# Tuning a minibinder against bacterial arsenate reductase

The surface that this binder covers on bacterial arsenate reductase is a patch of loops and neighbouring helix, rich in positively charged arginine and lysine side chains. The binder is a helical miniprotein of 80 residues.

Target sequence: MTTITIYHNPRCSKSRAALAILKEKGHTANIIEYLKQGVSEQEIQQLLNQLDLSIADILRQNEDYYKTHKLNTIIDEKSLINHLIQAPKLLQRPIVIYNNKAIIARPPERVLEIL

Starting binder sequence: NREKAQEEFKAKMYKLFEKKVEKMGVTEEQKEELRLMFEDELVDFIQENFYPGKYTGEELFEMMTKELIKMLKEFKKANQ

Computed backbone of the complex, before any changes:
């Protein structure tokens, strides 16, 4: 039995649409509302590995936090991870995880690629 | 300057948001929820569409206005 996990923001239309697709296909998802729970360094490292992406690829660069802290000038992965822990709003969403692989479901229909 | 253009666009979109939401007759709580949703959507829109030479300011405004209208319709339907 393999669990589908979604890093979910209910205020994001793409995140809601991705969850709706999963339900339509008959999947029950483990929903992580990361804005309430926060994200740990271990979770972020696992996400990067499963996505096969860099930390820079998963940050929302137009967030105020990103601009005011000048994250575009930071090369150090650990430093950027620490900023993401401090400001979970920076995380691109939704992220869907299935069978030890992940995708960023933008557009939402990308969830079909890992099912 | 891209930063100046982005701020002018955001100000214009917030004015439009306020105008449209005032007409909806929603509660203060609903207005705050809509504002948070709108802000989140605006961040994504700018990241995805503000590239030098790709769209005019008028095209960007028209595109984001369509997204705003879609968001408001979905909210209204969900809260009938």

At the start, the binder's second helix supplies most of the interface. Its acidic E33, D40, E41, D44 and E48 form salt bridges, pairings of opposite charges, across the target's R11, K14, R60, R93 and R106. Binder L36 and M37 rest against target R11, while binder V43, I46 and Q47 gather around target N62.

All structures and outcomes here come from computational prediction, and no binding has been measured. Each variant is built on, and compared with, the best design so far, called the working design.

## 1. V43I

V43I leaves predicted binding about the same. The helix 2 valine touches target R60, N62 and E63, whereas the larger isoleucine touches only N62. Binder I46 and Q47 also give up interactions with that asparagine, at no evident net cost. The working design keeps valine.

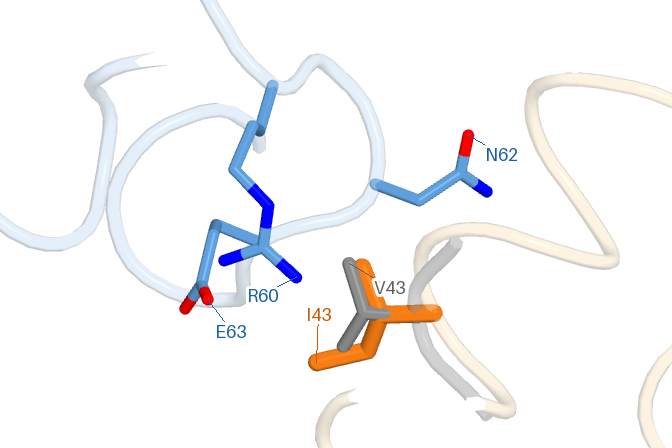
V43I beside target R60, N62 and E63, with the old side chain in gray, the new one in orange and target residues in blue. Throughout, dashed lines are the polar contacts of just the one model drawn; the description keeps to bonds found in a majority of the models.

## 2. Q6S

With Q6S, the modelled interaction is essentially unchanged. The helix 1 glutamine hydrogen-bonds to target K67, while the shorter serine finds no lasting partner, so that bond seems dispensable. The mutation is not kept.

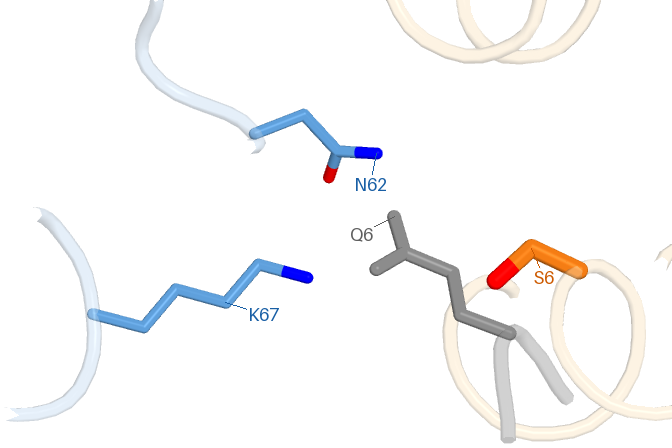
Q6S with target N62 and K67.

## 3. V43Y+D44S+Q47Y

Predicted binding is weaker with V43Y+D44S+Q47Y, and the variant is dropped. In helix 2, serine removes the charge that pairs with target R60, R93 and R106, and bulky tyrosines replace residues lying against target N62. The binder can no longer be placed reliably, so lost charge and crowding both remain possible causes.

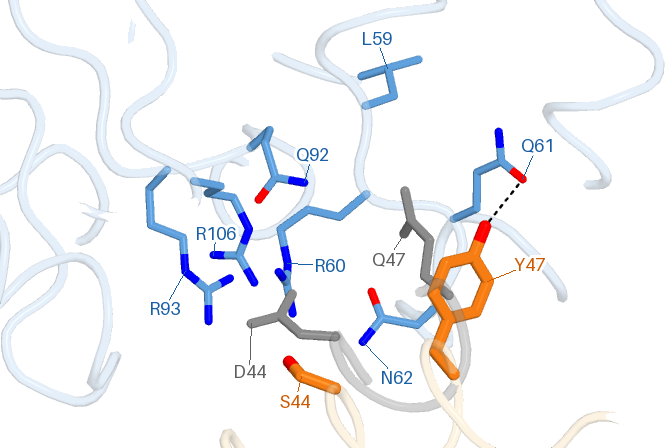
Q47Y and D44S among target residues including R60, N62, R93 and R106.

## 4. D44E

D44E makes little difference to predicted binding and is not adopted. Glutamate preserves the salt bridges to target R60, R93 and R106 and also reaches K14, while binder D40 loses its hydrogen bonds to target N9 and R60. Either length of acid appears acceptable at position 44.

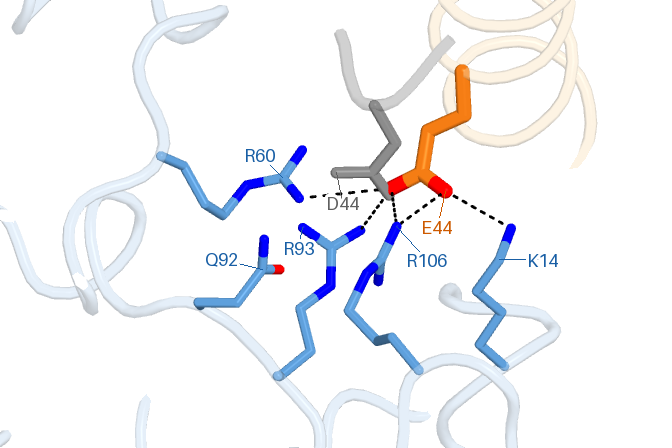
D44E with target K14, R60, Q92, R93 and R106.

## 5. E41M

E41M brings neither a predicted gain nor a loss. The helix 2 glutamate hydrogen-bonds to target S13 and pairs with K14, whereas uncharged methionine holds no consistent contact. Binder E48 picks up a salt bridge to target K14, which may compensate. The working design stays as it is.

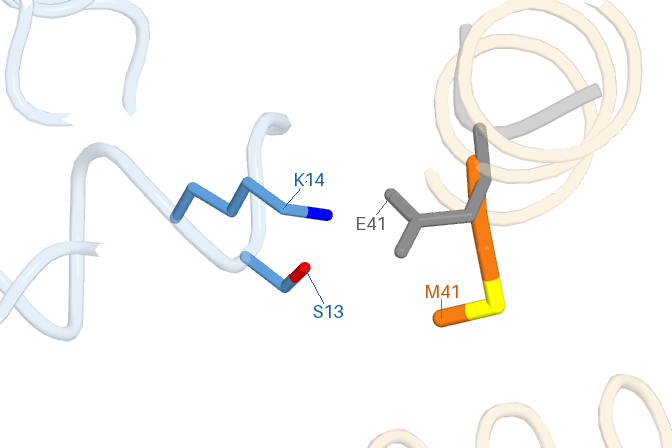
E41M with target S13 and K14.

## 6. D44A

D44A causes a large predicted loss and is rejected. Alanine has no carboxylate to offer target R60, R93 and R106, and the binder's placement becomes uncertain. Since glutamate is tolerated here, the likely requirement is a negative charge amid these clustered arginines.

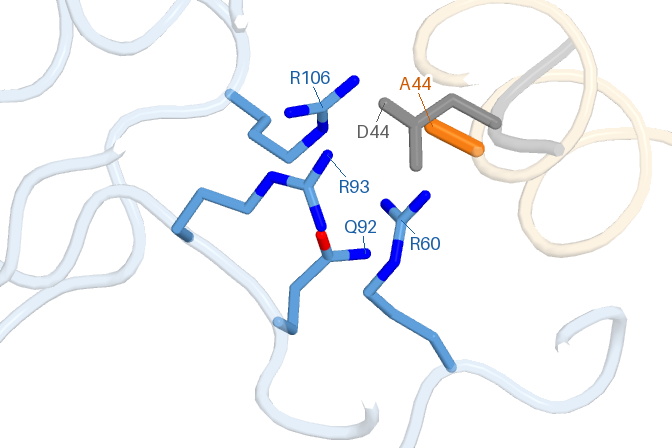
D44A with target R60, Q92, R93 and R106.

## 7. L36W+M37Y+V43T

The modelled interaction gets weaker with L36W+M37Y+V43T, so none of these mutations is kept. Large aromatic rings replace the leucine and methionine lying against target R11, and polar threonine replaces the valine beside target N62. The rings may fit poorly, but there is no dependable model of the new contacts, and the individual effects cannot be separated.

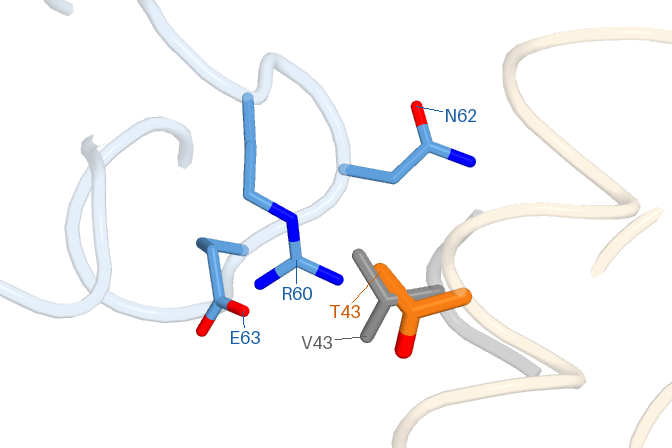
V43T with target R60, N62 and E63.

## 8. V43N

Predicted binding holds level with V43N. Asparagine trades valine's packing against target R60, N62 and E63 for a backbone hydrogen bond to N62, and binder D40, D44 and I46 shed some contacts. Position 43 apparently need not be hydrophobic, though valine stays in the working design.

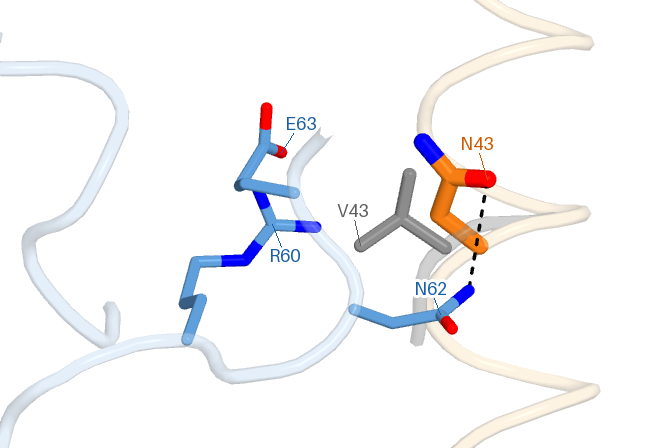
V43N with target R60, N62 and E63.

## 9. E48H

E48H gives a predicted loss and is discarded. This helix 2 glutamate forms a salt bridge with target R106, which a mostly neutral histidine would not be expected to replace. Lost charge pairing is a plausible cause, although the variant's position on the target is unresolved.

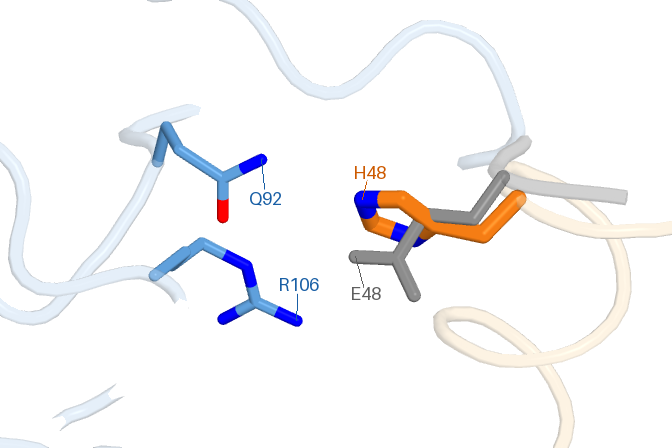
E48H with target Q92 and R106.

## 10. D40E

With D40E, predicted binding is stronger, and this variant becomes the working design. Glutamate retains the hydrogen bond to target N9 and the salt bridges to R60 and R93, and it now also lies against R11. Its extra methylene probably gives a better reach from helix 2 into this positive site.

The gain comes even though the backbone hydrogen bond to target R60 disappears and binder V43 and D44 lose some packing. The acid also remains near the like charge of target E63.

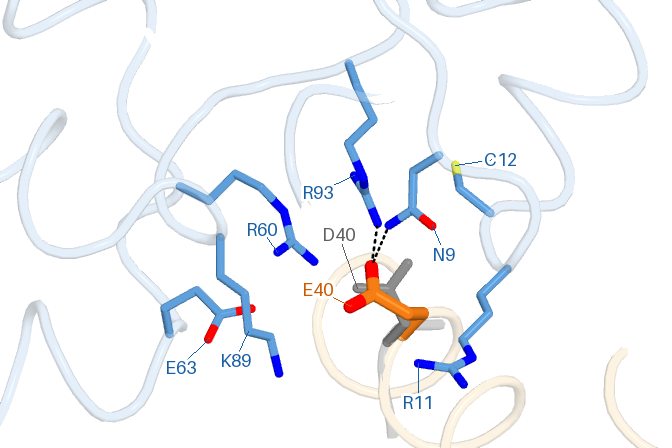
D40E among target residues including N9, R11, R60, E63 and R93.

## 11. E29A

E29A has no appreciable effect on the modelled interaction and is not retained. Although the position belongs to helix 2, neither glutamate nor alanine engages the target consistently.

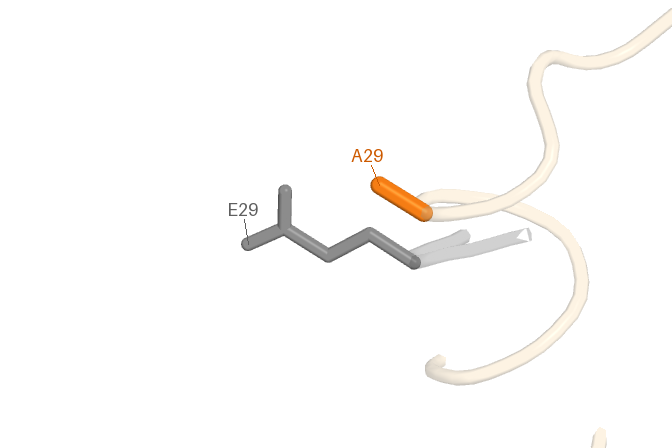
E29A, with no target residue near enough to be drawn.

## 12. M37A

M37A weakens predicted binding, so methionine stays. Its long side chain rests on target R11, which alanine only grazes, and binder E40 also loses its packing there. Arginine offers a hydrocarbon stem as well as a charged tip, and flexible methionine may be well suited to covering it.

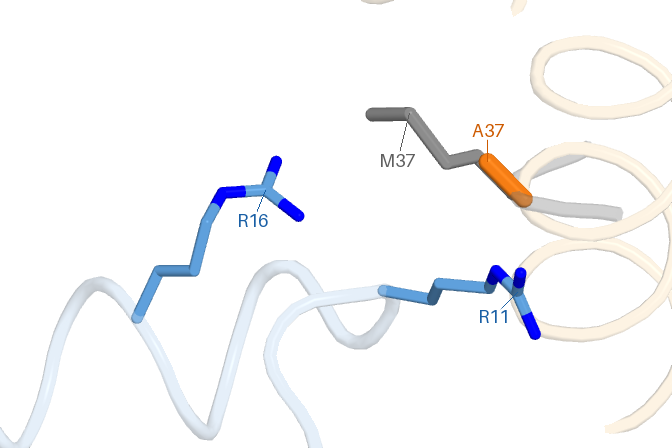
M37A with target R11 and R16.

## 13. E41Y+D44Q

The modelled interaction gets much weaker with E41Y+D44Q, and the pair is set aside. Tyrosine replaces a hydrogen-bonding partner of target S13, and glutamine removes the charge facing target R60, R93 and R106. No trustworthy bound arrangement emerges. The D44A result makes the lost charge at position 44 a likely cause, but the tyrosine may contribute.

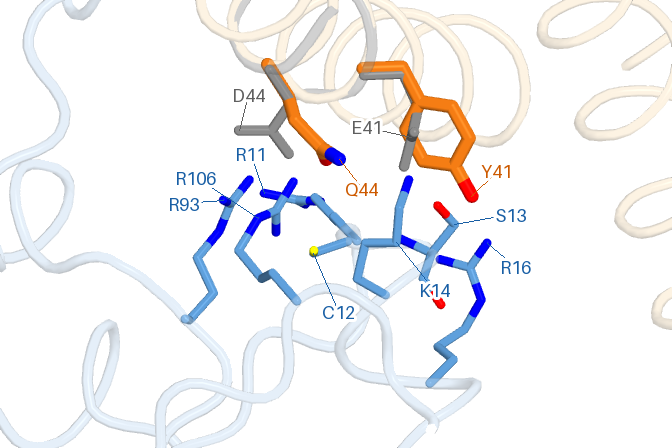
D44Q and E41Y, with the variant laid onto the earlier design's pose, near target residues including S13, K14, R93 and R106.

## 14. E41D+V43I

E41D+V43I produces a predicted gain, and both mutations enter the working design. The shorter aspartate keeps the hydrogen bonds to target S13, including its backbone, and now packs against it too. Isoleucine maintains contact with target N62 and adds a backbone hydrogen bond to it.

Meanwhile, binder E40 comes to touch target C12 and is no longer close to the negative E63, suggesting a better seated helix. V43I alone was neutral, but that was before D40E, so neither mutation can take sole credit.

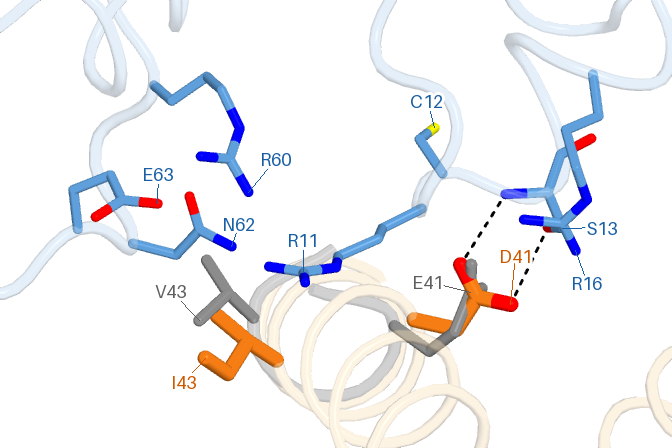
E41D and V43I among target residues including C12, S13, N62 and E63.

## 15. E40D

Predicted binding is weaker with E40D, and glutamate is retained. Aspartate still bonds to target N9, R60 and R93, but it loses the packing on R11 and C12 and sits near E63 again. Binder D41 also stops packing against target S13. Contacts regained, including those by binder D44 and Q47, do not make up the difference, which supports the idea that length matters at position 40.

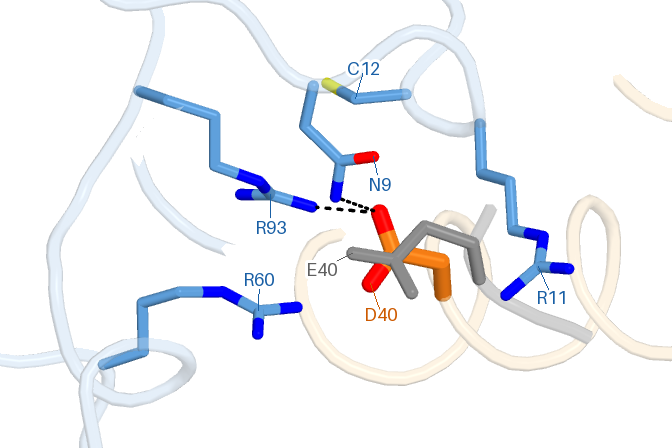
E40D with target N9, R11, C12, R60 and R93.

## 16. L36F+M37A+E74Q

L36F+M37A+E74Q leads to a large predicted loss and is not carried forward. The phenylalanine and alanine still touch target R11, but binder E33 loses its salt bridge to it, and binder D41 its packing on target S13. In helix 3, E74 pairs with target R16, whereas neutral glutamine only brushes it. M37A was already costly alone, and the broken charge pairs may add to that, in unknown shares.

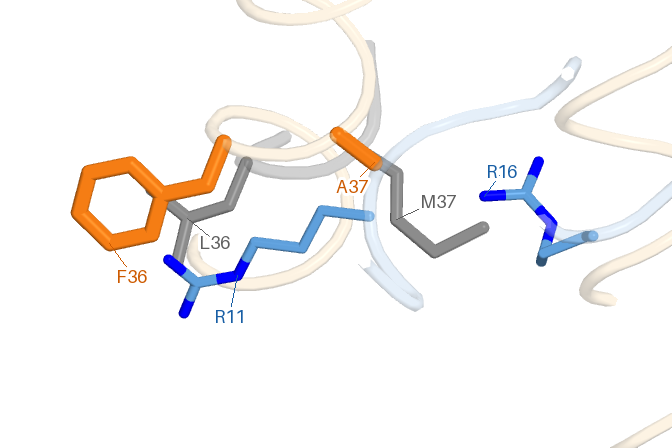
M37A and L36F with target R11 and R16.

## 17. E40Y+D44H+E48D

With E40Y+D44H+E48D, predicted binding is far weaker, and the working design is unchanged. Positions 40 and 44 lose the acids facing target R60 and R93, while position 48 has a shorter reach toward target R106. The complex is too uncertain to reveal new contacts, but poorer charge matching is a reasonable explanation.

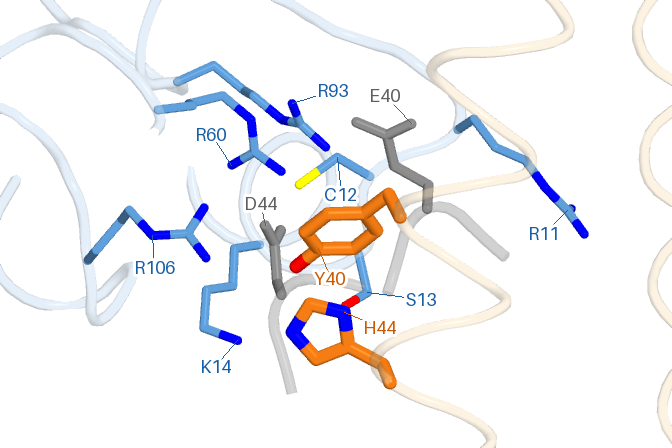
E40Y and D44H among target residues including R11, R60, R93 and R106.

## 18. Q6E+E8A+Y51N

The modelled interaction gets stronger with Q6E+E8A+Y51N, and all three mutations join the working design. Binder positions 6 and 8 lie in helix 1, and position 51 in a loop. None has a persistent target contact just before or after the change, so the contacts do not explain the gain or show which mutation is responsible.

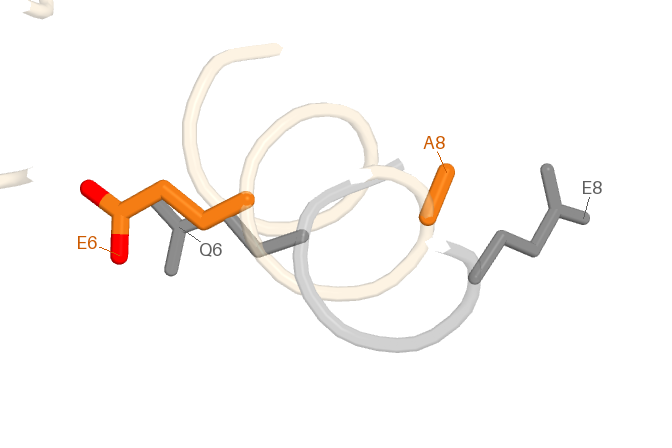
Q6E and E8A, with no target residue near enough to be drawn.

## 19. E40Y

E40Y results in a predicted loss, so glutamate remains. Tyrosine lies against target R11, K89 and R93, but gives up the hydrogen bond to N9, the contact with C12 and the salt bridges to R60 and R93. Aromatic packing seems a poor substitute for the carboxylate, even with a new salt bridge from binder E48 to target K14.

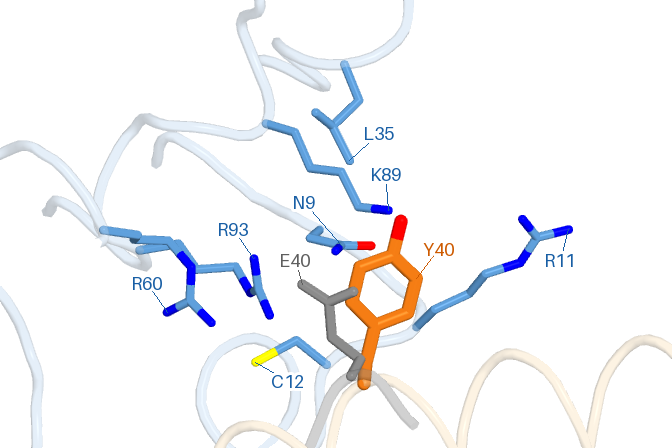
E40Y among target residues including N9, R11, R60, K89 and R93.

## The final design

The best design overall is variant 18, which carries Q6E+E8A+D40E+E41D+V43I+Y51N. Its predicted binding is far stronger than that of the starting design, and its interface is modelled with confidence.

Final binder sequence: NREKAEEAFKAKMYKLFEKKVEKMGVTEEQKEELRLMFEEDLIDFIQENFNPGKYTGEELFEMMTKELIKMLKEFKKANQ

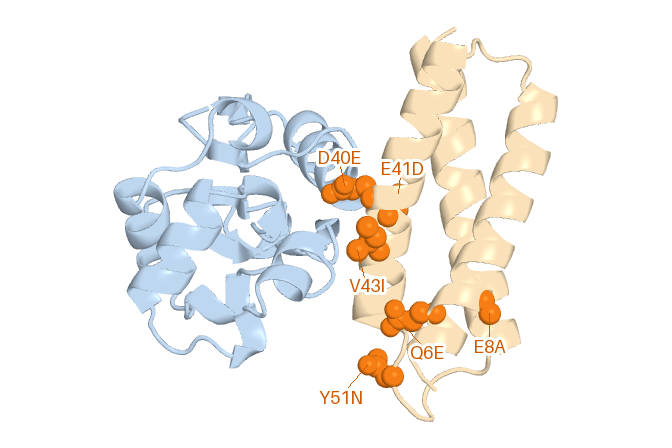
The whole final complex, with the target in pale blue, the binder in pale orange and side chains that differ from the start as orange spheres.

## What this target wants from a binder

The predictions favor an acidic helix laid across the target's arginine cluster, with binder positions 40 and 44 at its centre. Position 40 does best with glutamate, which pairs with target R60 and R93 while reaching N9, R11 and C12. Position 44 accepts aspartate or glutamate against target R60, R93 and R106, and glutamate is preferred to histidine at position 48, beside target R106.

Around this core, methionine is favored over alanine at binder position 37, against target R11. Binder E33 and L36 meet the same arginine, and binder E74 pairs with target R16, though none of these is tested alone. Positions 41 and 43 look more tolerant, with aspartate and isoleucine together giving a predicted gain beside target S13 and N62.

The predictions argue against removing the charge at binder positions 40, 44 or 48, shortening the acid at 40, or trimming 37 to alanine. Every variant that adds aromatic bulk to the contact face also shows a predicted loss, although most carry other mutations too. Above all, the modelled interface favors acids of suitable length facing the arginines, with flexible nonpolar packing alongside.